The binder covered a broad face of the quinolone resistance protein from Amedibacterium intestinale, formed by neighboring strands and the loops beside them. This surface mixed aromatic and small nonpolar side chains with acidic and basic ones. The starting design was a helical minibinder of 94 residues.

Target sequence: MKEKIETPRMLKELVPLFDFHKEVCEESYLQGYSICDLLIEEEELPYLHLDSCYFKNCVFENCTCENIDMVDLIFENCEISNLHFLDGAVHRIQFKNCRCMGIEFSNCTLQNVMFINCNARYSNFSGSKLKQVYFKECELSSSSFVQCSFSKICFENCKLNESEFFNTSLHSVDFSTSSIDGIAVSQNMLEGAIVNSTQALELAKLLGLIIKEDI

Starting binder sequence: MSEDEEEAQEELSEAVEEVEEARDRVRAVADGDSDDGPQTEERKREFKEAKGELFSALIRLFKLAMDQDIDDDEYGSARREYQDEIRELSRRVD

Backbone model:
């Protein structure tokens, strides 16, 4: 990892939570909970604060989370596909071994966020500020990073095929260990992107070059 | 001080003021006269709305602080302090 990513600052003791619906109906704020093996469904969670919580083996189904404040969280082995974290503040979060297909982080500010071994196909980060965000061994094919602001973003051994980076500066973004077949980029925003030789040939097609294979 | 730094500092100051104003509104609703009769649900609704306004102001403040690289130790402590206060005030509305 090129940059040090701050990890979640978890409370020393986490209290088991057995009824997620009850807690969010009574409070818009969950702090210091261990939430394991729960099905969380049909929740509308505007203005939810999650602070120092550990989600393990949880399934979120048909939930919306607008204007969420997420700080110091770990999601491990969770199913969070199609969750919408619109207009959120997201700080020091780890997603480990999660299924995040179609997850929405639109218009969010993300800082010190790690996705490790996650399936995030069709994910949408459009309009977000991503600062010190690390994707390791993630499936990100067909994801969207349109109109993003990147600072110290890392993709290590990821699949980014057919992902979109339109209107997003790729300066200092290292794609060299990831697959990027068919990625959509703004040609004038490629300056400073780090690629391997095969990737450079693929991106040269944006200049109108026709690449012929030799014998 | 550059024009950009001055503008960023103003935005942060405005966001802090918005949080404090929203915090005062939450306190006012929580400390208001007890209408335990037919209007108890109205007081709970007003408190929920005031909390939502505070949450929006806090989220804006946190996003601005993150964007400006302000040390989280300062804002992390404040975040927990605001949330502890909201928890305490929520008990008064029950």
């Amino acid at each position: 990892m090129k940059e040090k990513i701050e990890t979640p600052r978890m409370l020393k003791e986490l209290v088991p939570l057995f009824d997620f619906h009850k807690e969010v109906c009574e409070e818009s704020y969950l702090q210091g909970y261990s939430i394991c093996d729960l099905l969380i469904e049909e929740e509308e969670l505007p203005y939810l604060h999650l602070d120092s919580c550990y989600f393990k083996n949880c399934v979120f189904e048909n939930c919306t989370c607008e204007n969420i404040d997420m700080v110091d969280l770990i999601f491990e082995n969770c199913e969070i596909s199609n969750l919408h974290f619109l207009d959120g503040a997201v700080h020091r979060i780890q997603f480990k071994n999660c299924r995040c297909m179609g997850i929405e982080f639109s218009n969010c500010t993300l800082q010190n966020v790690m996705f490790i071994n996650c399936n995030a196909r069709y994910s949408n980060f459009s309009g977000s500020k991503l600062k010190q965000v690390y994707f390791k061994e993630c499936e990100l094919s067909s994801s969207s990073f349109v109109q993003c602001s990147f600072s110290k973003i890392c993709f290590e051994n990821c699949k980014l095929n057919e992902s979109e980076f339109f209107n997003t500066s790729l300066h200092s973004v290292d794609f060299s260990t990831s697959s990027i077949d068919g990625i959509a980029v703004s040609q004038n925003m490629l300056e400073g992107a780090i690629v391997n030789s095969t990737q450079a040939l693929e991106l040269a097609k944006l200049l109108g070059l026709i690449i012929k294979e030799d014998i | 001080m550059s024009e950009d730094e001055e503008e960023a500092q103003e935005e942060l100051s405005e966001a802090v003021e918005e949080v404090e104003e929203a915090r005062d509104r939450v306190r006012a609703v929580a400390d208001g006269d007890s209408d335990d009769g037919p209007q108890t649900e109205e007081r709970k609704r007003e408190f929920k709305e005031a909390k939502g306004e505070l949450f929006s102001a806090l989220i804006r403040l946190f996003k601005l602080a993150m964007d400006q690289d302000i040390d989280d130790d300062e804002y992390g402590s404040a975040r927990r302090e605001y949330q502890d206060e909201i928890r305490e005030l929520s008990r008064r509305v029950d």

All structures and outcomes were computed, and each verdict describes the predicted quality of an interface that was not tested experimentally. Every round edited the baseline, the best design so far, and was compared with it.

Round 1 introduced Met66Tyr in the binder's second helix, where methionine lay against the target's His91, Thr109 and Gln111. The design ranked worse. No reliable binding mode was predicted, perhaps because the rigid ring could not fit a space that had accommodated a flexible chain.

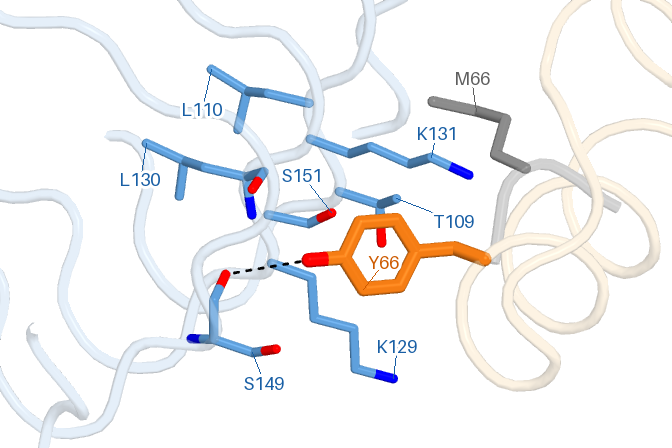
Met66Tyr is shown with the old side chain in gray, the new one in orange and target residues, including Thr109, Lys129 and Lys131, in blue. The close-ups each come from a single predicted structure, whose polar contacts are dashed; only those that persist from model to model count as bonds in the text.

In round 2, Phe55Thr replaced a second-helix ring that rested on the target's Ser28, Tyr47 and His49. The calculation disfavored it, and the starting design remained the baseline. Again the binder could not be placed with confidence, suggesting that this version of the interface depended on the ring's packing.

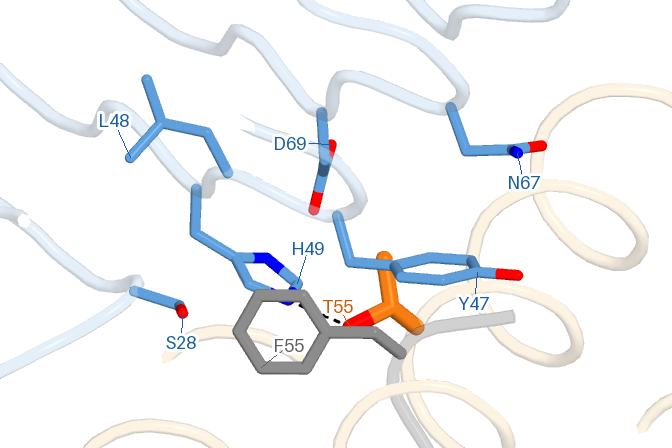
Phe55Thr is shown near target Ser28, Tyr47 and His49.

Round 3 tested Gly52Glu, a turn earlier in that helix, where glycine only grazed target Tyr47. This design ranked better and became the baseline. The glutamate lay against Tyr47, while binder Gln83 lost its packing on target His49. Added contact with the ring probably helped, as may glutamate's greater helix propensity.

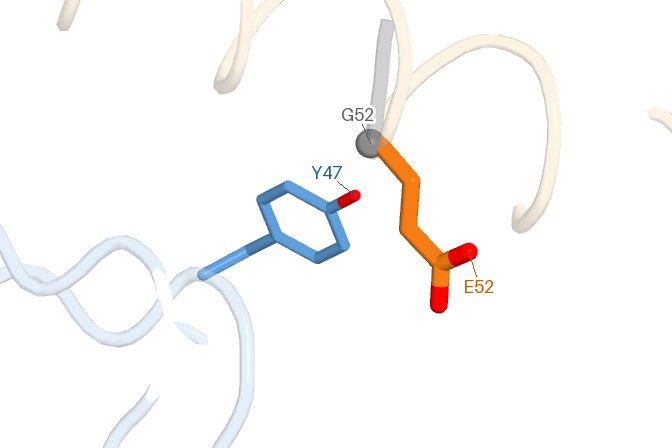
Gly52Glu is shown beside target Tyr47.

Ile59Leu, in round 4, altered a second-helix residue that touched target Asn67. The ranking barely moved, and isoleucine was retained. Leucine also reached the target's Asp69 and Ala89, but binder Phe62 lost contact with that aspartate, so gains and losses may have canceled.

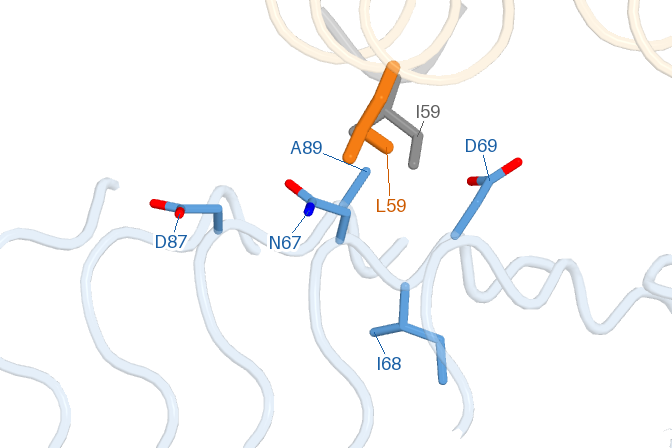
Ile59Leu is shown near target Asn67, Asp69 and Ala89.

Round 5 combined Met66Val/Gly76Asp. The methionine contacted the target's His91, Thr109 and Gln111 and made a backbone hydrogen bond to Lys131, whereas the glycine, in the third helix, had no stable partner. The pair was computed to be favorable and was carried forward. Valine kept the hydrogen bond and sat against target Thr109, Gln111, Lys129 and Lys131, while binder Phe62 moved onto target Ala89 and His91. The aspartate formed salt bridges with target Arg9 and Arg92. Both compact packing and charge pairing were plausible contributors, and their effects could not be separated.

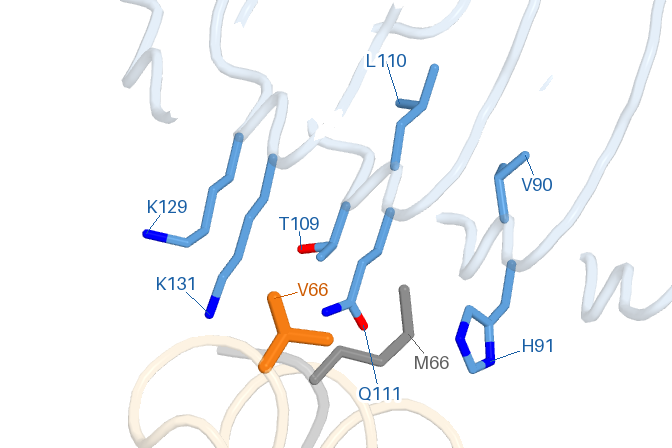
Met66Val is shown among target His91, Thr109, Gln111, Lys129 and Lys131.

Round 6 shortened two side chains with Ile59Val/Val66Ala. The isoleucine then touched the target's Asn67, Asp69 and Ala89, and the valine occupied the patch around Thr109 and Gln111. The result ranked worse and was discarded. Val59 no longer reached Asn67, and Ala66 retained only the backbone bond to Lys131. Lost packing at either position could have been responsible.

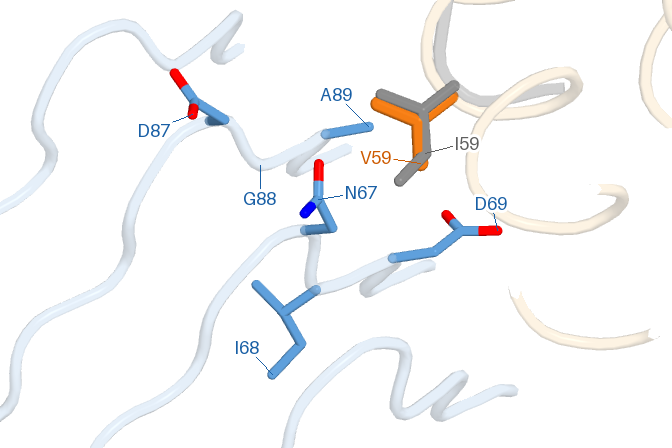
Ile59Val is shown near target Asn67, Asp69 and Ala89.

In round 7, Glu52Lys reversed the charge of the residue lying on target Tyr47. The edit was disfavored, so glutamate stayed. Lysine found no lasting partner, and other contacts disappeared, including a salt bridge from binder Arg79 to target Asp51. Length alone was apparently insufficient here, and the positive charge may have suited the position poorly.

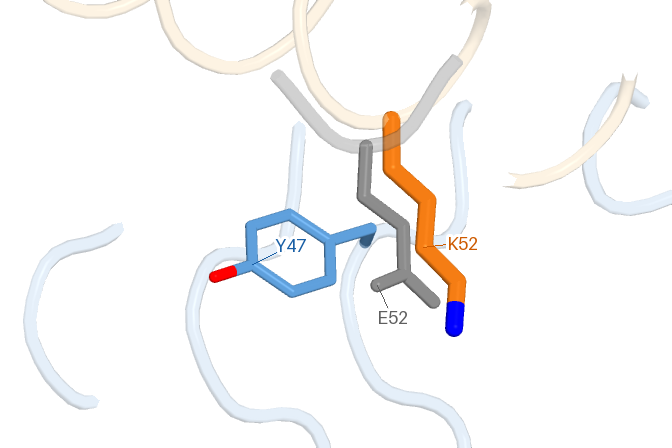
Glu52Lys is shown beside target Tyr47.

Round 8 paired Phe55Tyr/Arg87Phe. The binder's phenylalanine touched target His49, and its third-helix arginine lay on target Tyr29. The calculation showed no clear preference, and neither edit was kept. Tyr55 contacted both His49 and Tyr29, and Phe87 stayed on Tyr29, but binder Arg79 lost its bridge to target Asp51. The extra aromatic contact seemed to bring no net benefit.

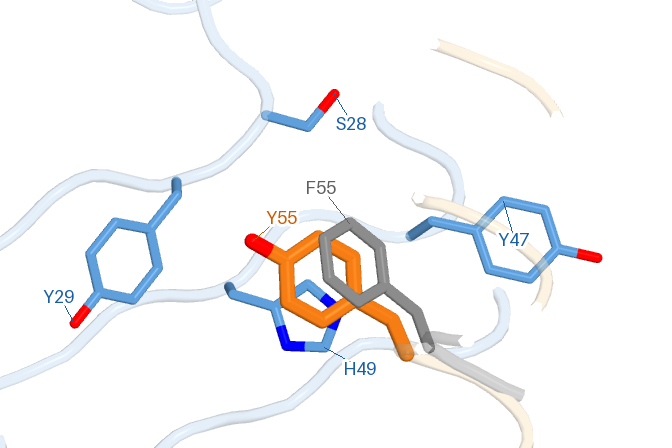
Phe55Tyr is shown near target Tyr29, Tyr47 and His49.

Round 9 applied Glu17Ala/Phe55Thr, changing a first-helix glutamate with no steady target contact and the ring that touched target His49. The combination ranked better and became the baseline. Ala17 remained off the interface, while Thr55 packed against target Tyr47 and His49 and hydrogen-bonded to the histidine. The contrast with round 2 suggested that context mattered: the edits since accepted at positions 52, 66 and 76 may have made the ring dispensable, although an indirect effect of Ala17 could not be excluded.

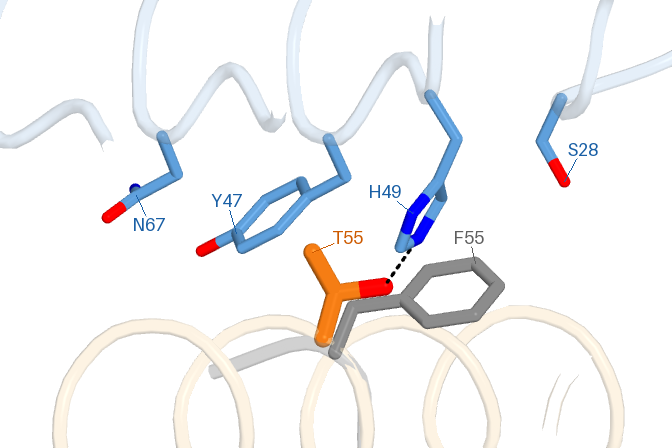
Phe55Thr is shown near target Ser28, Tyr47, His49 and Asn67.

Thr55Asp followed in round 10, replacing the threonine that touched target Tyr47 and bonded to His49. The calculation favored aspartate, which was adopted. Its partners were unchanged, so the contacts alone did not explain the gain, though a carboxylate may accept a hydrogen bond from histidine more effectively than a hydroxyl does.

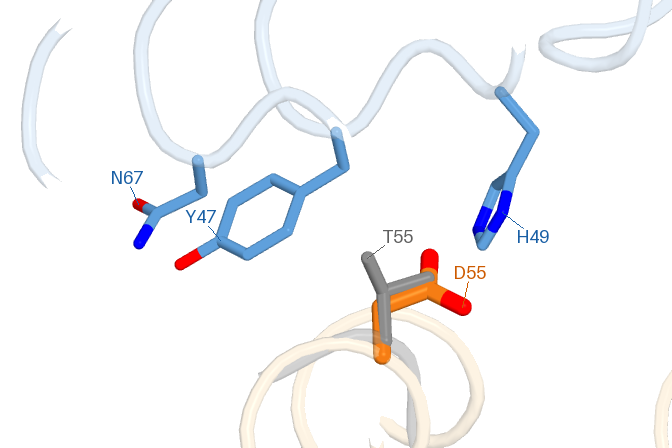
Thr55Asp is shown near target Tyr47 and His49.

Round 11 made the edits Asp67Thr/Arg87Leu. The aspartate, late in the second helix, formed a salt bridge with target Lys129, and the arginine lay on target Tyr29 and hydrogen-bonded to Gln31. This pair was computed to be unfavorable and was dropped. Threonine scarcely reached Lys129, and leucine kept only the Tyr29 contact. The lost polar interactions were the likely cost, though neither loss was tested alone.

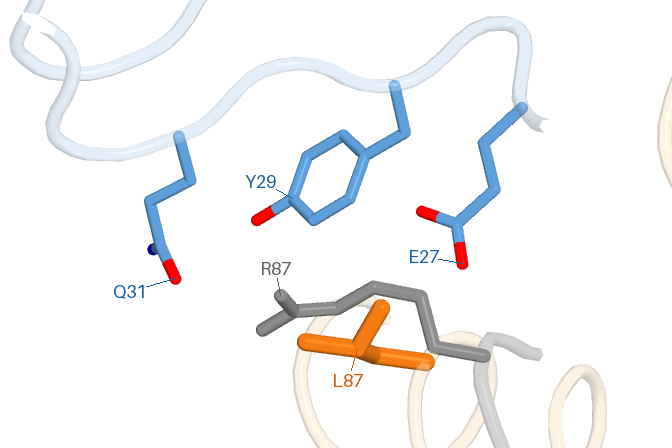
Arg87Leu is shown near target Glu27, Tyr29 and Gln31.

Arg91Lys, in round 12, changed a third-helix residue that made no persistent contact with the target. The design ranked about level with the baseline, which was retained. Lysine likewise had no partner, consistent with a conservative exchange outside the interface.

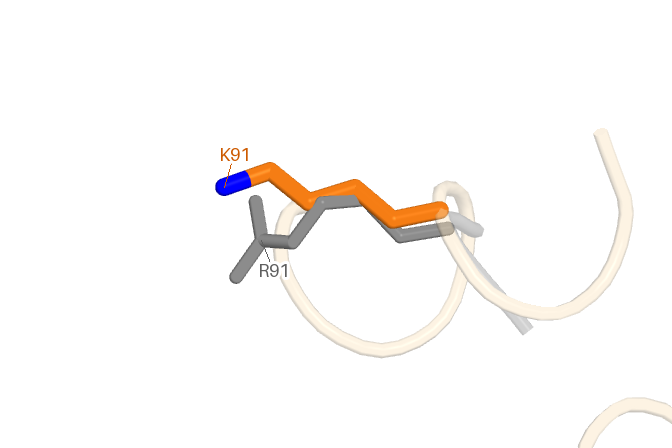
Arg91Lys is shown with no target residue close enough to be drawn.

In round 13, Asp55Val replaced the carboxylate that touched target Tyr47 and bonded to His49. Valine ranked worse and was rejected. It kept only the Tyr47 contact, and the binder's Arg79 and Arg80 lost salt bridges to target Asp51 and Asp72, respectively. Since valine resembles threonine in shape but cannot hydrogen-bond through its side chain, a small residue here probably needed a polar group for His49.

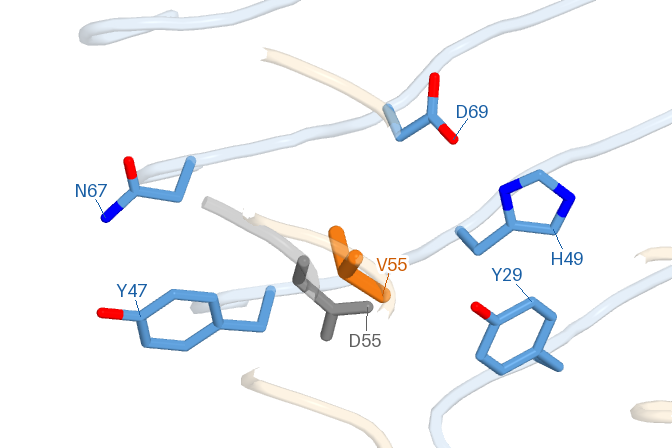
Asp55Val is shown near target Tyr47 and His49.

Round 14 changed the same aspartate and a third-helix arginine, as Asp55Tyr/Arg79Ala. The arginine bridged the target's Asp51 and Asp69 and rested on Val71. The design ranked far worse and was set aside. Tyrosine touched His49 without a hydrogen bond, and alanine had no stable contact. Tyrosine had been tolerated in round 8, which cast suspicion on the lost arginine, but it now displaced a favored aspartate, so both edits may have contributed.

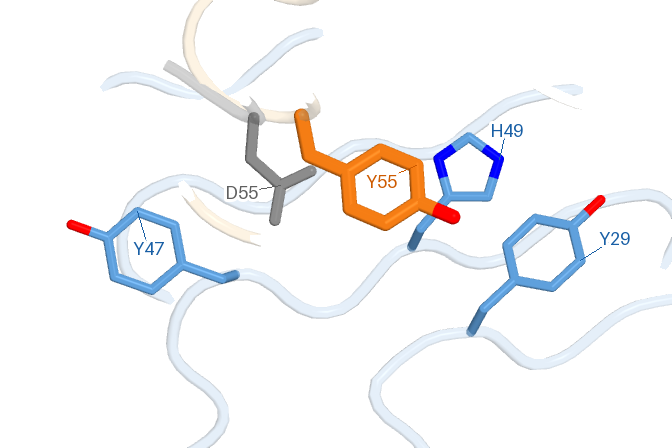
Asp55Tyr is shown near target Tyr29, Tyr47 and His49.

Round 15 introduced Lys63Ser in the second helix, where lysine lay on target Thr109 and hydrogen-bonded to the backbone of Asn107. The edit was favored and entered the baseline. Serine stayed against Thr109 and formed hydrogen bonds to it and to target Lys129, while binder Phe62 gained contact with target Val90. A short hydroxyl side chain probably fitted more closely and removed a positive charge from the neighborhood of Lys129.

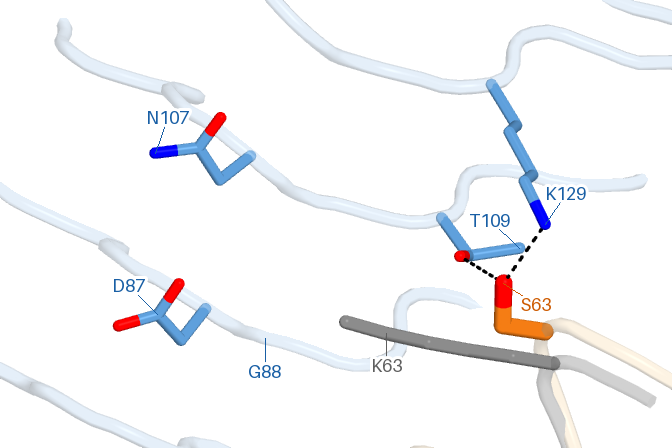
Lys63Ser is shown near target Asn107, Thr109 and Lys129.

Ser56Val, in round 16, replaced a second-helix serine that hydrogen-bonded to target Tyr47. The ranking was essentially unchanged, and serine was kept. Valine only brushed the target's Tyr47 and Asn67, suggesting that this hydrogen bond contributed little.

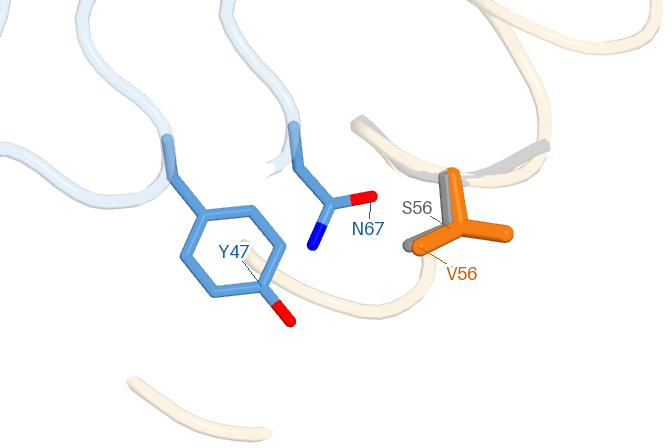
Ser56Val is shown near target Tyr47 and Asn67.

Round 17 tested Lys51Trp, at a second-helix position in marginal contact with target Tyr47 and His49. The calculation disfavored it, leaving the baseline as it was. Tryptophan packed against target Ser28 and Tyr29, but binder Arg87 lost a salt bridge to target Glu27, and binder Asp55 came close to the like-charged target Asp69. The bulky ring may have disturbed more than it added.

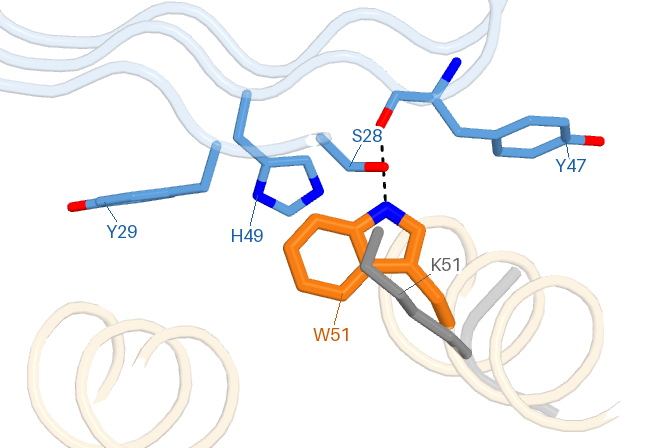
Lys51Trp is shown near target Ser28, Tyr29, Tyr47 and His49.

The best design was therefore that of round 15, which differed from the start by Glu17Ala/Gly52Glu/Phe55Asp/Lys63Ser/Met66Val/Gly76Asp. It ranked far better than the starting design, and its interface was predicted with confidence.

Final binder sequence: MSEDEEEAQEELSEAVAEVEEARDRVRAVADGDSDDGPQTEERKREFKEAKEELDSALIRLFSLAVDQDIDDDEYDSARREYQDEIRELSRRVD

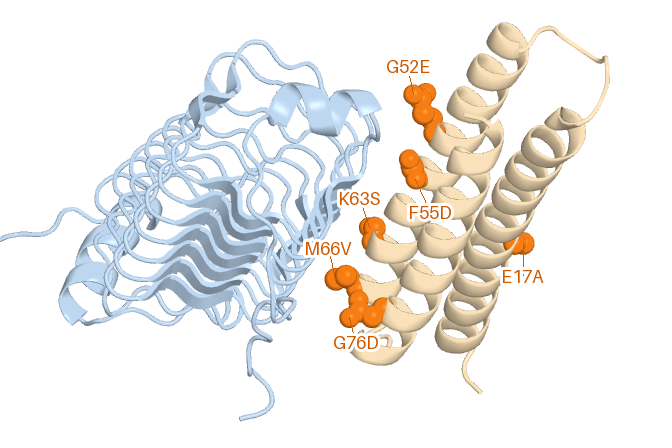
The final complex is shown with the target in pale blue, the binder in pale orange and the side chains that differ from the start as orange spheres.

The predictions favored a binder that laid its second and third helices across the strands, with modest nonpolar packing surrounded by matched polar groups. On the second helix, they favored glutamate at position 52 against target Tyr47, serine at 63 for target Thr109 and Lys129, and, once the other contacts were in place, a small hydrogen-bonding residue at 55 for target His49, preferably aspartate. Binder Ile59, Phe62 and Val66 supplied the packing, from target Asn67 through Ala89 and His91 to Gln111.

Charge pairing carried much of the remaining modelled interface, although these pairs were not edited in isolation. The binder's Asp67 and Asp69 met target Lys129 and Lys131, and its Asp72, Asp73 and Asp76 faced the patch formed by target Arg9 and Arg92. Its Arg79, Arg80 and Arg87 paired with target Asp69, Asp72 and Glu27, respectively. The calculation disfavored large rings at binder positions 51 and 66, lysine at 52 and valine at 55, along with combined edits that trimmed the packing at 59 and 66 or removed charged partners of the target.